# Reading a minibinder's interface with a NIPSNAP protein

Target, a NIPSNAP domain-containing protein from Gammaproteobacteria: MIFQLRQYDIHPGKMLAWIEVFETHIRPLHQRLGMTIHGAWQALDTNTFIWIRGFETEAAIDVLEAAYFGSPERKALGDLPQQLIEKMTITRLTDYDPPSTIS

Starting binder, 84 residues: SLPGLTPRERRVLDDFLRLSERDPARAKREGRAMSREDLSVIGRYYREFAIELPRRLERARAAGDPQLAGGVAAIIEVARLYDA

The predicted pose of the binder on its target:
């Protein structure tokens, strides 16, 4: 599994609008296209929205992102997400093997 | 081609596409330094051609053309800086 930790710094005063866009359009579209969202959170102390999506392989990322950005639903949003997001930071993650101390 | 670009935006896009073809590594480096305004043009290009670009990448890899594959991959990678 490959995960993307997506950290969005949201423009001041725009967090509720961003959450509405995310929950109304982005999350449902990901689910319809078969992309798993592992969590979504608002930071307590900063104007930051954090969410994680997962893919089985790197090849799946290319295919599913193409399906997402090429979809009529994403095209209809245009640049609305970017108008709300001040900065994006993406960290790529993978599972790790736990130590063999459990059994 | 991508419709609805101002002359400046078209110049940004055309210059980037030419650079990605000639020197993919440099295109990636310069893409990381682009303003959000200029990156938005690359992102809109990717969104319009989101199905075609991965297919071009696969064909370039299958043909054993690392320069073309590198160029297409650079476009996708830089577009991800905006809203991928």

The site is largely helical. The binder's helix 3 lies against target Ala66, Phe69 and Asp79, while helix 4 reaches target Asp62, Glu65 and Gln82. Every structure and every gain, loss or tie here is computed rather than measured.

Each step makes substitutions in the parent, the best binder so far.

## The binder's tail and the target's Phe69 surface

Step 1. Can Ser20Ala/Asp83Asn out-bind the starting parent? Binder Ser20 has no steady target contact, and Asp83, in the tail loop, grazes target Arg6, Phe69, Gln82 and Met88.

Prediction: Yes, by a wide margin, and it becomes the parent. Asn83 packs on target Phe69, binder Tyr82 gains a hydrogen bond to target Asp79, and Ala20 makes no contact. A neutral amide may suit the aromatic surface better than a charge, though neither substitution is tested alone.

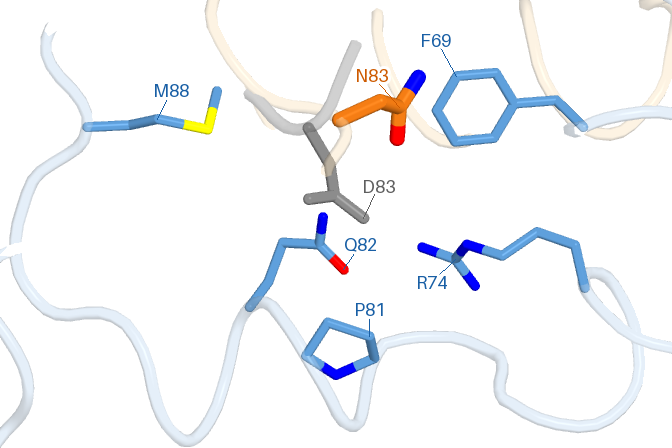
Asp83Asn near target Phe69, Gln82 and Met88, with the old side chain gray, the new one orange and target residues blue. Each close-up shows one of several predicted models, with close polar atoms joined by dashes; the discussion ignores those that don't recur across predictions.

Step 2. Is Ala50Gln an improvement on the parent? Ala50, in binder helix 3, packs against target Phe69.

Prediction: No, it is a large step backward. No reliable bound arrangement emerges, probably because glutamine needs more room than this close approach allows.

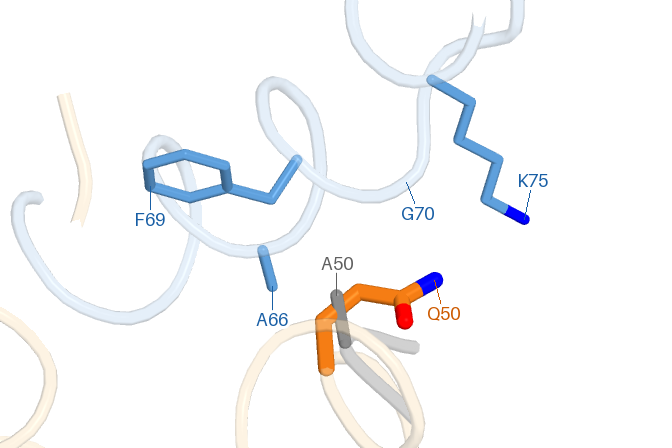
Ala50Gln beside target Ala66, Phe69 and Gly70.

Step 3. If built, would Asp14Ile/Ala25Glu beat the parent? These positions, in binder helices 1 and 2, have no lasting target contact.

Prediction: Probably not; they would be even, so the parent stays. The new side chains also miss the target, which likely explains the tie.

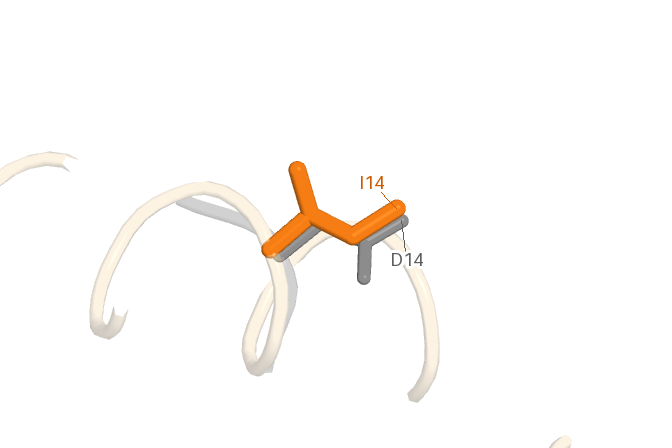
Asp14Ile, with no target residue near enough to draw.

Step 4. Is Arg36Phe/Ala50Leu favourable or unfavourable for binding? In binder helix 3, Arg36 hydrogen-bonds to the backbone of target Gln82 and Ile85, and Ala50 rests on target Phe69.

Prediction: Strongly unfavourable. The binder has no dependable placement. Phenylalanine cannot donate arginine's hydrogen bonds and leucine may crowd position 50; either could be responsible.

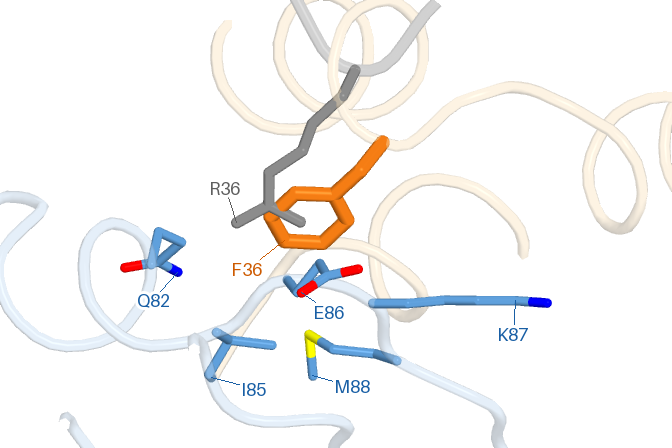
Arg36Phe near target Gln82, Ile85 and Glu86.

Step 5. Can Asn83Ser/Ala84Gly out-bind the parent? Binder Asn83 packs on target Phe69, and the backbone of binder Ala84 hydrogen-bonds to target Arg74.

Prediction: No, it falls far short, with no convincing complex. Serine offers less packing surface, and glycine may leave the tail too flexible.

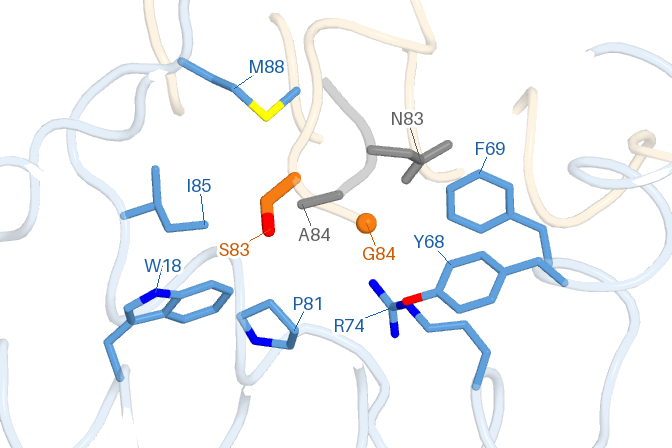
Asn83Ser/Ala84Gly among target Tyr68, Phe69, Arg74 and Pro81.

## Helices 3 and 4 and the target's charged residues

Step 6. Does Lys28Leu/Ile51Ser improve on the parent? Binder Lys28, in helix 2, has no steady contact, and Ile51, in helix 3, brushes target Gly70.

Prediction: Yes, an improvement, and both substitutions carry forward. Neither new residue holds a target contact. Binder Arg36 adds a hydrogen bond to the backbone of target Glu86, while binder Ala50 loses its packing on target Phe69. The binder may settle differently, but the contacts give no clear cause.

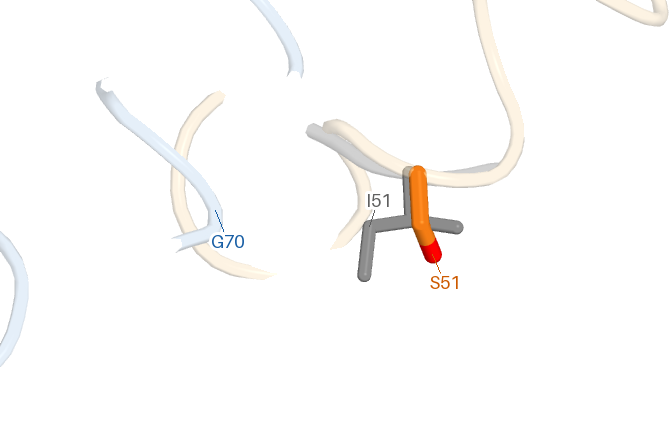
Ile51Ser near target Gly70.

Step 7. Would Arg80Gln/Ala84Tyr, once made, beat the parent? Arg80, in binder helix 4, forms salt bridges with target Asp62 and Glu65; binder Ala84 bonds through its backbone to target Arg74.

Prediction: Probably not; it would fall far short. Gln80 only skims target Glu65, Phe69 and Met88, and Tyr84 packs on target Pro81 without the Arg74 bond. The new packing apparently cannot repay the lost polar interactions.

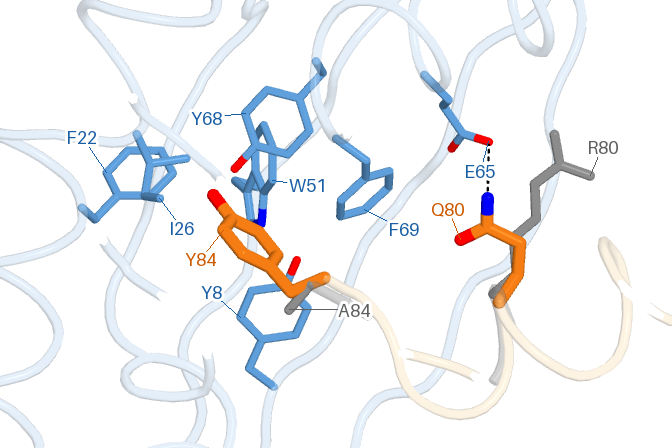
Arg80Gln/Ala84Tyr with target Tyr8, Glu65, Tyr68 and Phe69.

Step 8. Does Arg47Ile/Arg80Tyr favour binding? Arg47, in binder helix 3, packs on target Phe69 and pairs with target Asp79, despite the like charge of target Arg74 nearby. Binder Arg80 bridges target Asp62 and Glu65.

Prediction: It is strongly unfavourable. Ile47 still packs on Phe69 and Tyr80 lies on Glu65, but their salt bridges are gone, which is the likely cost. Binder Ala84 gains a backbone hydrogen bond to target Tyr68, while binder Arg36 loses its bond to target Glu86.

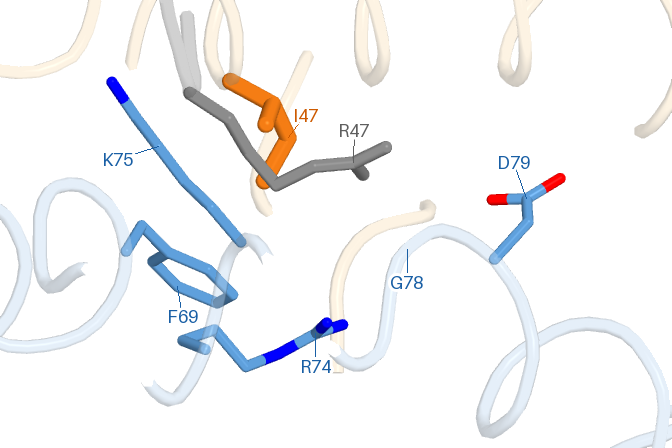
Arg47Ile beside target Phe69, Arg74 and Asp79.

Step 9. Can Leu57Pro/Tyr82Phe out-bind the parent? Binder Leu57 grazes target Asp62. Binder Tyr82 packs on target Asp79 and Gln82, hydrogen-bonding to the first and, through backbone, to the second.

Prediction: No, it falls short. Phe82 keeps the packing and backbone bond but lacks a hydroxyl for Asp79. Pro57 loses touch with the target and may distort helix 3, so either substitution could contribute. Binder Ala50 regains target Phe69, to no net benefit.

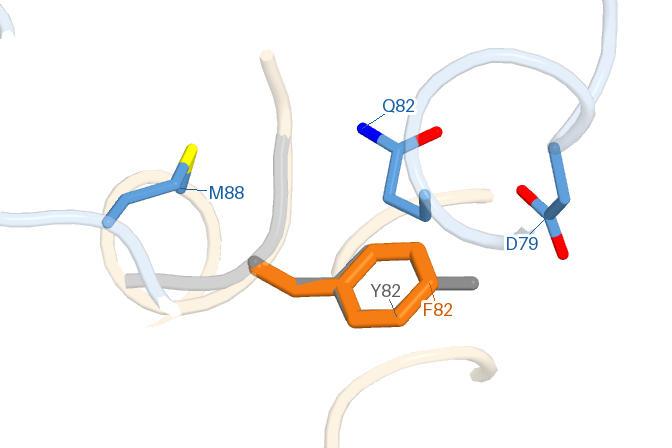
Tyr82Phe beside target Asp79, Gln82 and Met88.

Step 10. Is Tyr46Glu an improvement on the parent? Tyr46, in binder helix 3, packs on target Phe69 and hydrogen-bonds to the backbone of target Ala66.

Prediction: No, it is a major setback. Glu46 scarcely reaches Phe69. Binder Ala50 and Arg80 now pack there, but binder Arg47 no longer does, and the links from binder Arg80 to target Asp62 and binder Arg36 to target Glu86 break. The ring likely positions much of the interface, and an acid may also be repelled by target Asp62 and Glu65.

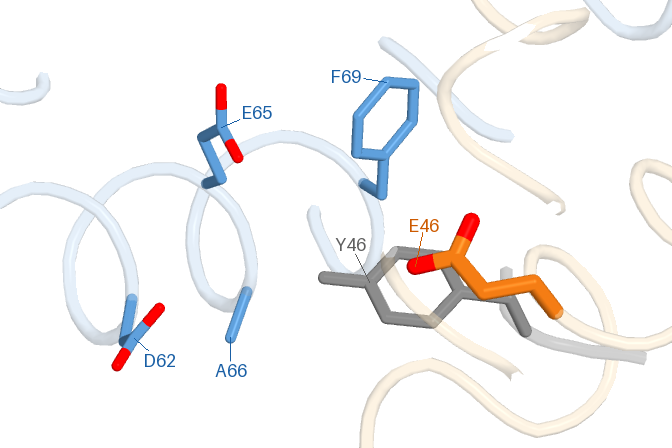
Tyr46Glu near target Asp62, Glu65, Ala66 and Phe69.

Step 11. If built, would Arg36Ala/Arg47Trp beat the parent? Binder Arg36 bonds to the backbone of target Gln82, Ile85 and Glu86; binder Arg47 engages target Phe69 and Asp79.

Prediction: Probably not; it would fall far short. No trustworthy docking emerges. Alanine cannot reach that backbone and tryptophan cannot form a salt bridge, so both may weaken the attachment.

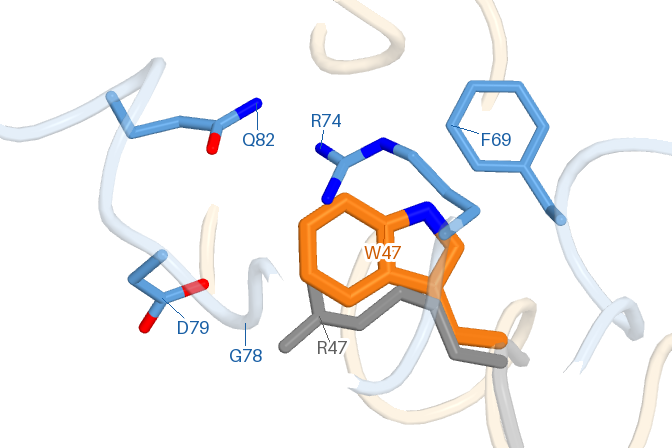
Arg47Trp near target Phe69, Arg74, Asp79 and Gln82.

## Close packing and the rim of the site

Step 12. Is Ala50Ile/Asn83Trp favourable or unfavourable? In this parent, binder Ala50 packs on target Ala66, and binder Asn83 on target Phe69.

Prediction: Strongly unfavourable, leaving the binding arrangement uncertain. Both substitutions add bulk where the proteins already meet. Crowding would fit every enlargement at position 50, though only glutamine is tested alone.

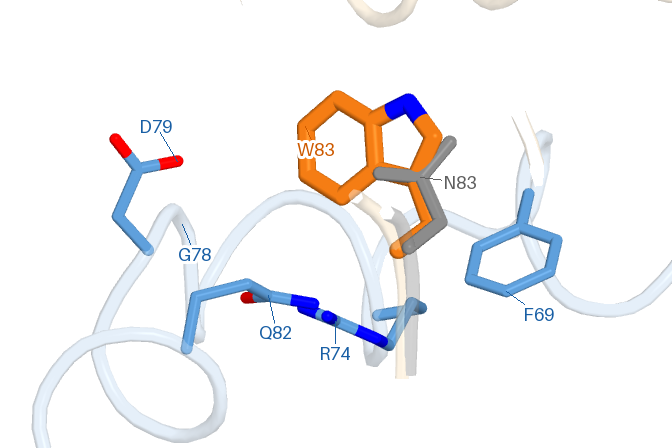
Asn83Trp near target Phe69, Arg74 and Gln82.

Step 13. Can Glu48Asp/Leu81Tyr out-bind the parent? Glu48, in binder helix 3, lightly touches target Lys75, as Leu81, in helix 4, does target Met88.

Prediction: No, it falls short. The same faint contacts persist, so they do not explain the loss.

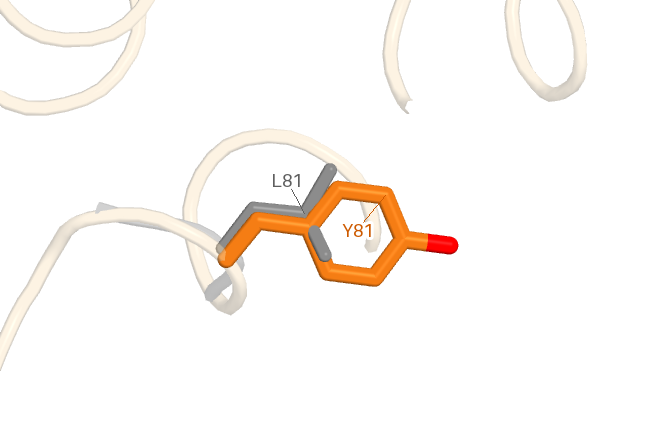
Leu81Tyr, with no target residue in drawing range.

Step 14. Does Arg44Lys/Asn83Gln improve on the parent? Arg44, in binder helix 3, just reaches target Asp79, and binder Asn83 packs on target Phe69.

Prediction: No, it is a large step backward. Yet Lys44 forms a salt bridge with Asp79, Gln83 keeps Phe69 and adds a backbone hydrogen bond to target Arg6, and binder Ala84 packs on target Gln82. These added contacts leave the decline unexplained.

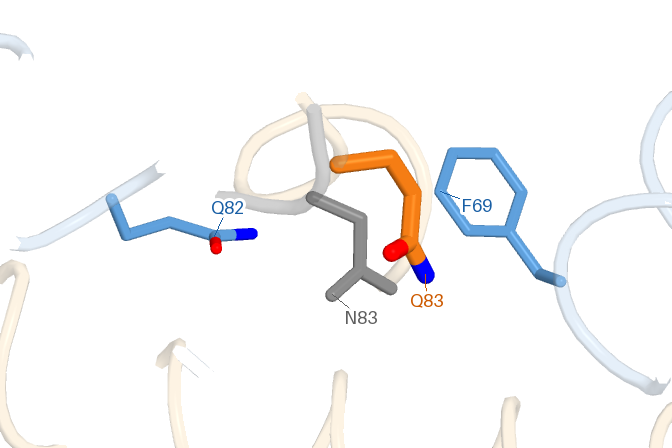
Asn83Gln beside target Phe69 and Gln82.

## The patch around target Asp62 and Ala66

Step 15. Would Pro54Ala, once made, beat the parent? Binder Pro54 sits within helix 3 and packs on target Ala66.

Prediction: Most likely, yes, and it becomes the parent. Ala54 only brushes target Asp62 and Ala66, but binder Arg61 gains a salt bridge with Asp62. Proline interrupts a helix's backbone hydrogen bonding, so alanine may let this stretch bring Arg61 into reach.

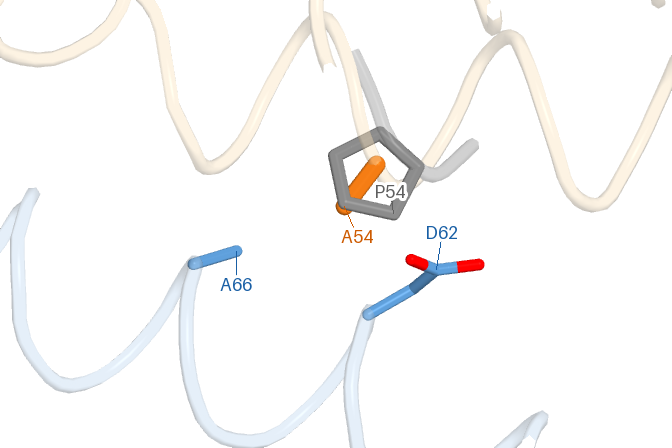
Pro54Ala near target Asp62 and Ala66.

Step 16. Does Arg47Asn/Ala54Asn favour binding? Binder Arg47 packs on target Phe69 and pairs with target Asp79; binder Ala54 grazes target Asp62 and Ala66.

Prediction: It is strongly unfavourable. Asn47 keeps Phe69 and Asn54 packs on Asp62, but the Asp79 salt bridge disappears. That loss plausibly matters, as may asparagine's weaker preference for helices.

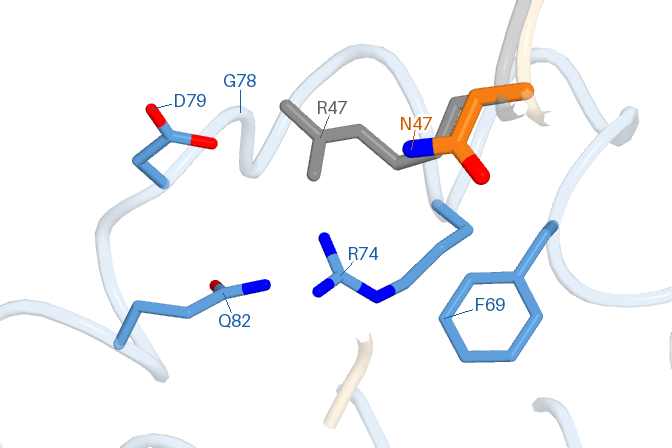
Arg47Asn beside target Phe69, Arg74 and Asp79.

Step 17. Can Ala33Gly/Ser51Ile/Ile76Phe out-bind the parent? Binder Ala33, in helix 2, has no steady contact. Binder Ser51 skims target Ala66, and Ile76, in helix 4, skims target Asp62.

Prediction: Yes, it can, and all three carry forward. Phe76 and binder Leu57 now pack on Asp62, the restored Ile51 brushes target Ala66, Ala67 and Gly70, and Gly33 stays clear. Fuller packing may explain the gain, but no substitution is isolated.

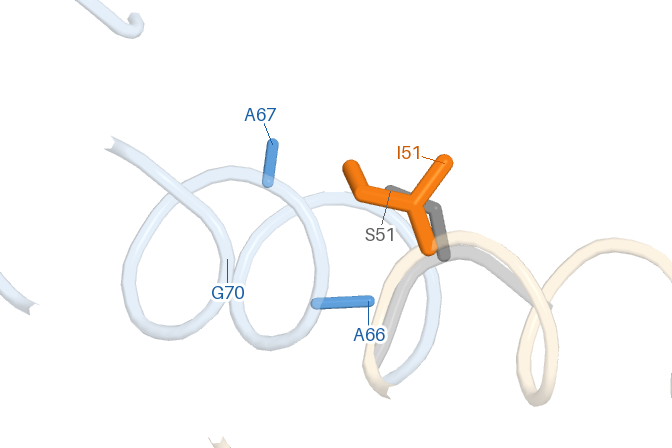
Ser51Ile near target Ala66, Ala67 and Gly70.

## The tail beside the target's strands

Step 18. Is Asn83Ser an improvement on the parent? Binder Asn83 still packs on target Phe69.

Prediction: No, it is a step backward. Ser83 keeps that contact and adds a backbone hydrogen bond to target Arg6, while binder Arg47 and Ile51 pack on target Gly78 and Gly70, respectively. The contacts reveal no cause, though asparagine may simply fit the space better.

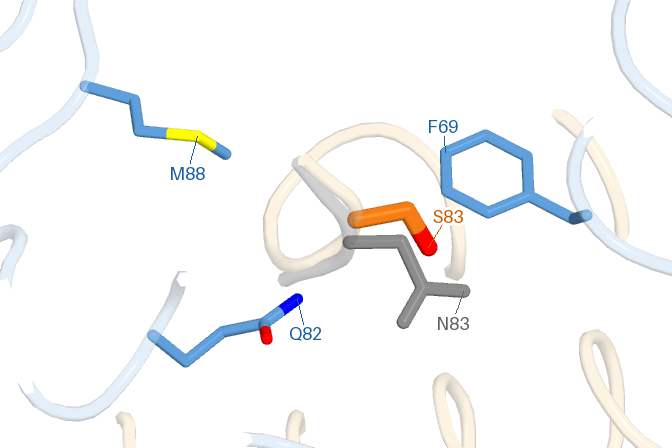
Asn83Ser beside target Phe69, Gln82 and Met88.

Step 19. If built, would Arg44Lys/Ala84Thr beat the parent? Binder Arg44 grazes target Asp79, and the backbone of binder Ala84 bonds to target Arg74.

Prediction: Probably not; it would fall short. Lys44 again bridges to Asp79. Thr84 keeps the Arg74 bond, hydrogen-bonds to target Tyr8 and packs on target Ile85 and Met88. As in step 14, which shares Lys44, extra contacts accompany an unexplained loss.

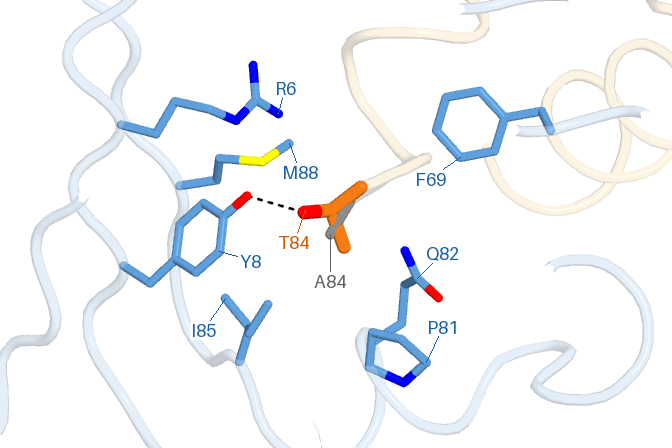
Ala84Thr among target Tyr8, Phe69, Ile85 and Met88.

## What this target asks of a binder

The best design comes from step 17 and is predicted to bind far better than the start, with a confidently modelled interface. It carries Ser20Ala/Lys28Leu/Ala33Gly/Pro54Ala/Ile76Phe/Asp83Asn.

Final binder: SLPGLTPRERRVLDDFLRLAERDPARALREGRGMSREDLSVIGRYYREFAIELARRLERARAAGDPQLAGGVAAIFEVARLYNA

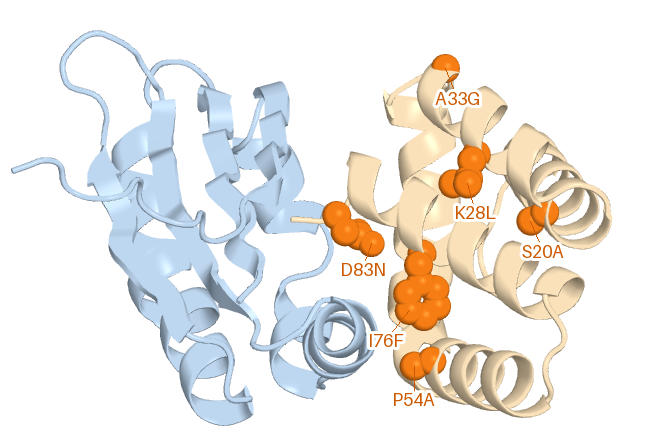
The final complex, with the target pale blue, the binder pale orange and side chains that differ from the start as orange spheres.

The predictions favour surrounding target Phe69 with binder Tyr46, Arg47 and Asn83. Single substitutions support tyrosine over glutamate at 46, asparagine over serine at 83, and alanine at 50 and 54, facing target Ala66.

They also favour positive partners for the target's acids: binder Arg47 for Asp79, Arg80 for Asp62 and Glu65, and Arg61 for Asp62, where binder Leu57 and Phe76 add packing. Binder Arg36 supplies hydrogen bonds to the target backbone, Tyr82 offers a hydroxyl to target Asp79, and the backbone of a small Ala84 meets target Arg74. Most of this evidence comes from combined substitutions.

The predictions argue against bulk at binder position 50, proline within helix 3, and trading arginine at 36, 47 or 80 for a neutral residue. Extra contacts from binder positions 44, 83 and 84 are, in themselves, no sign of stronger predicted binding.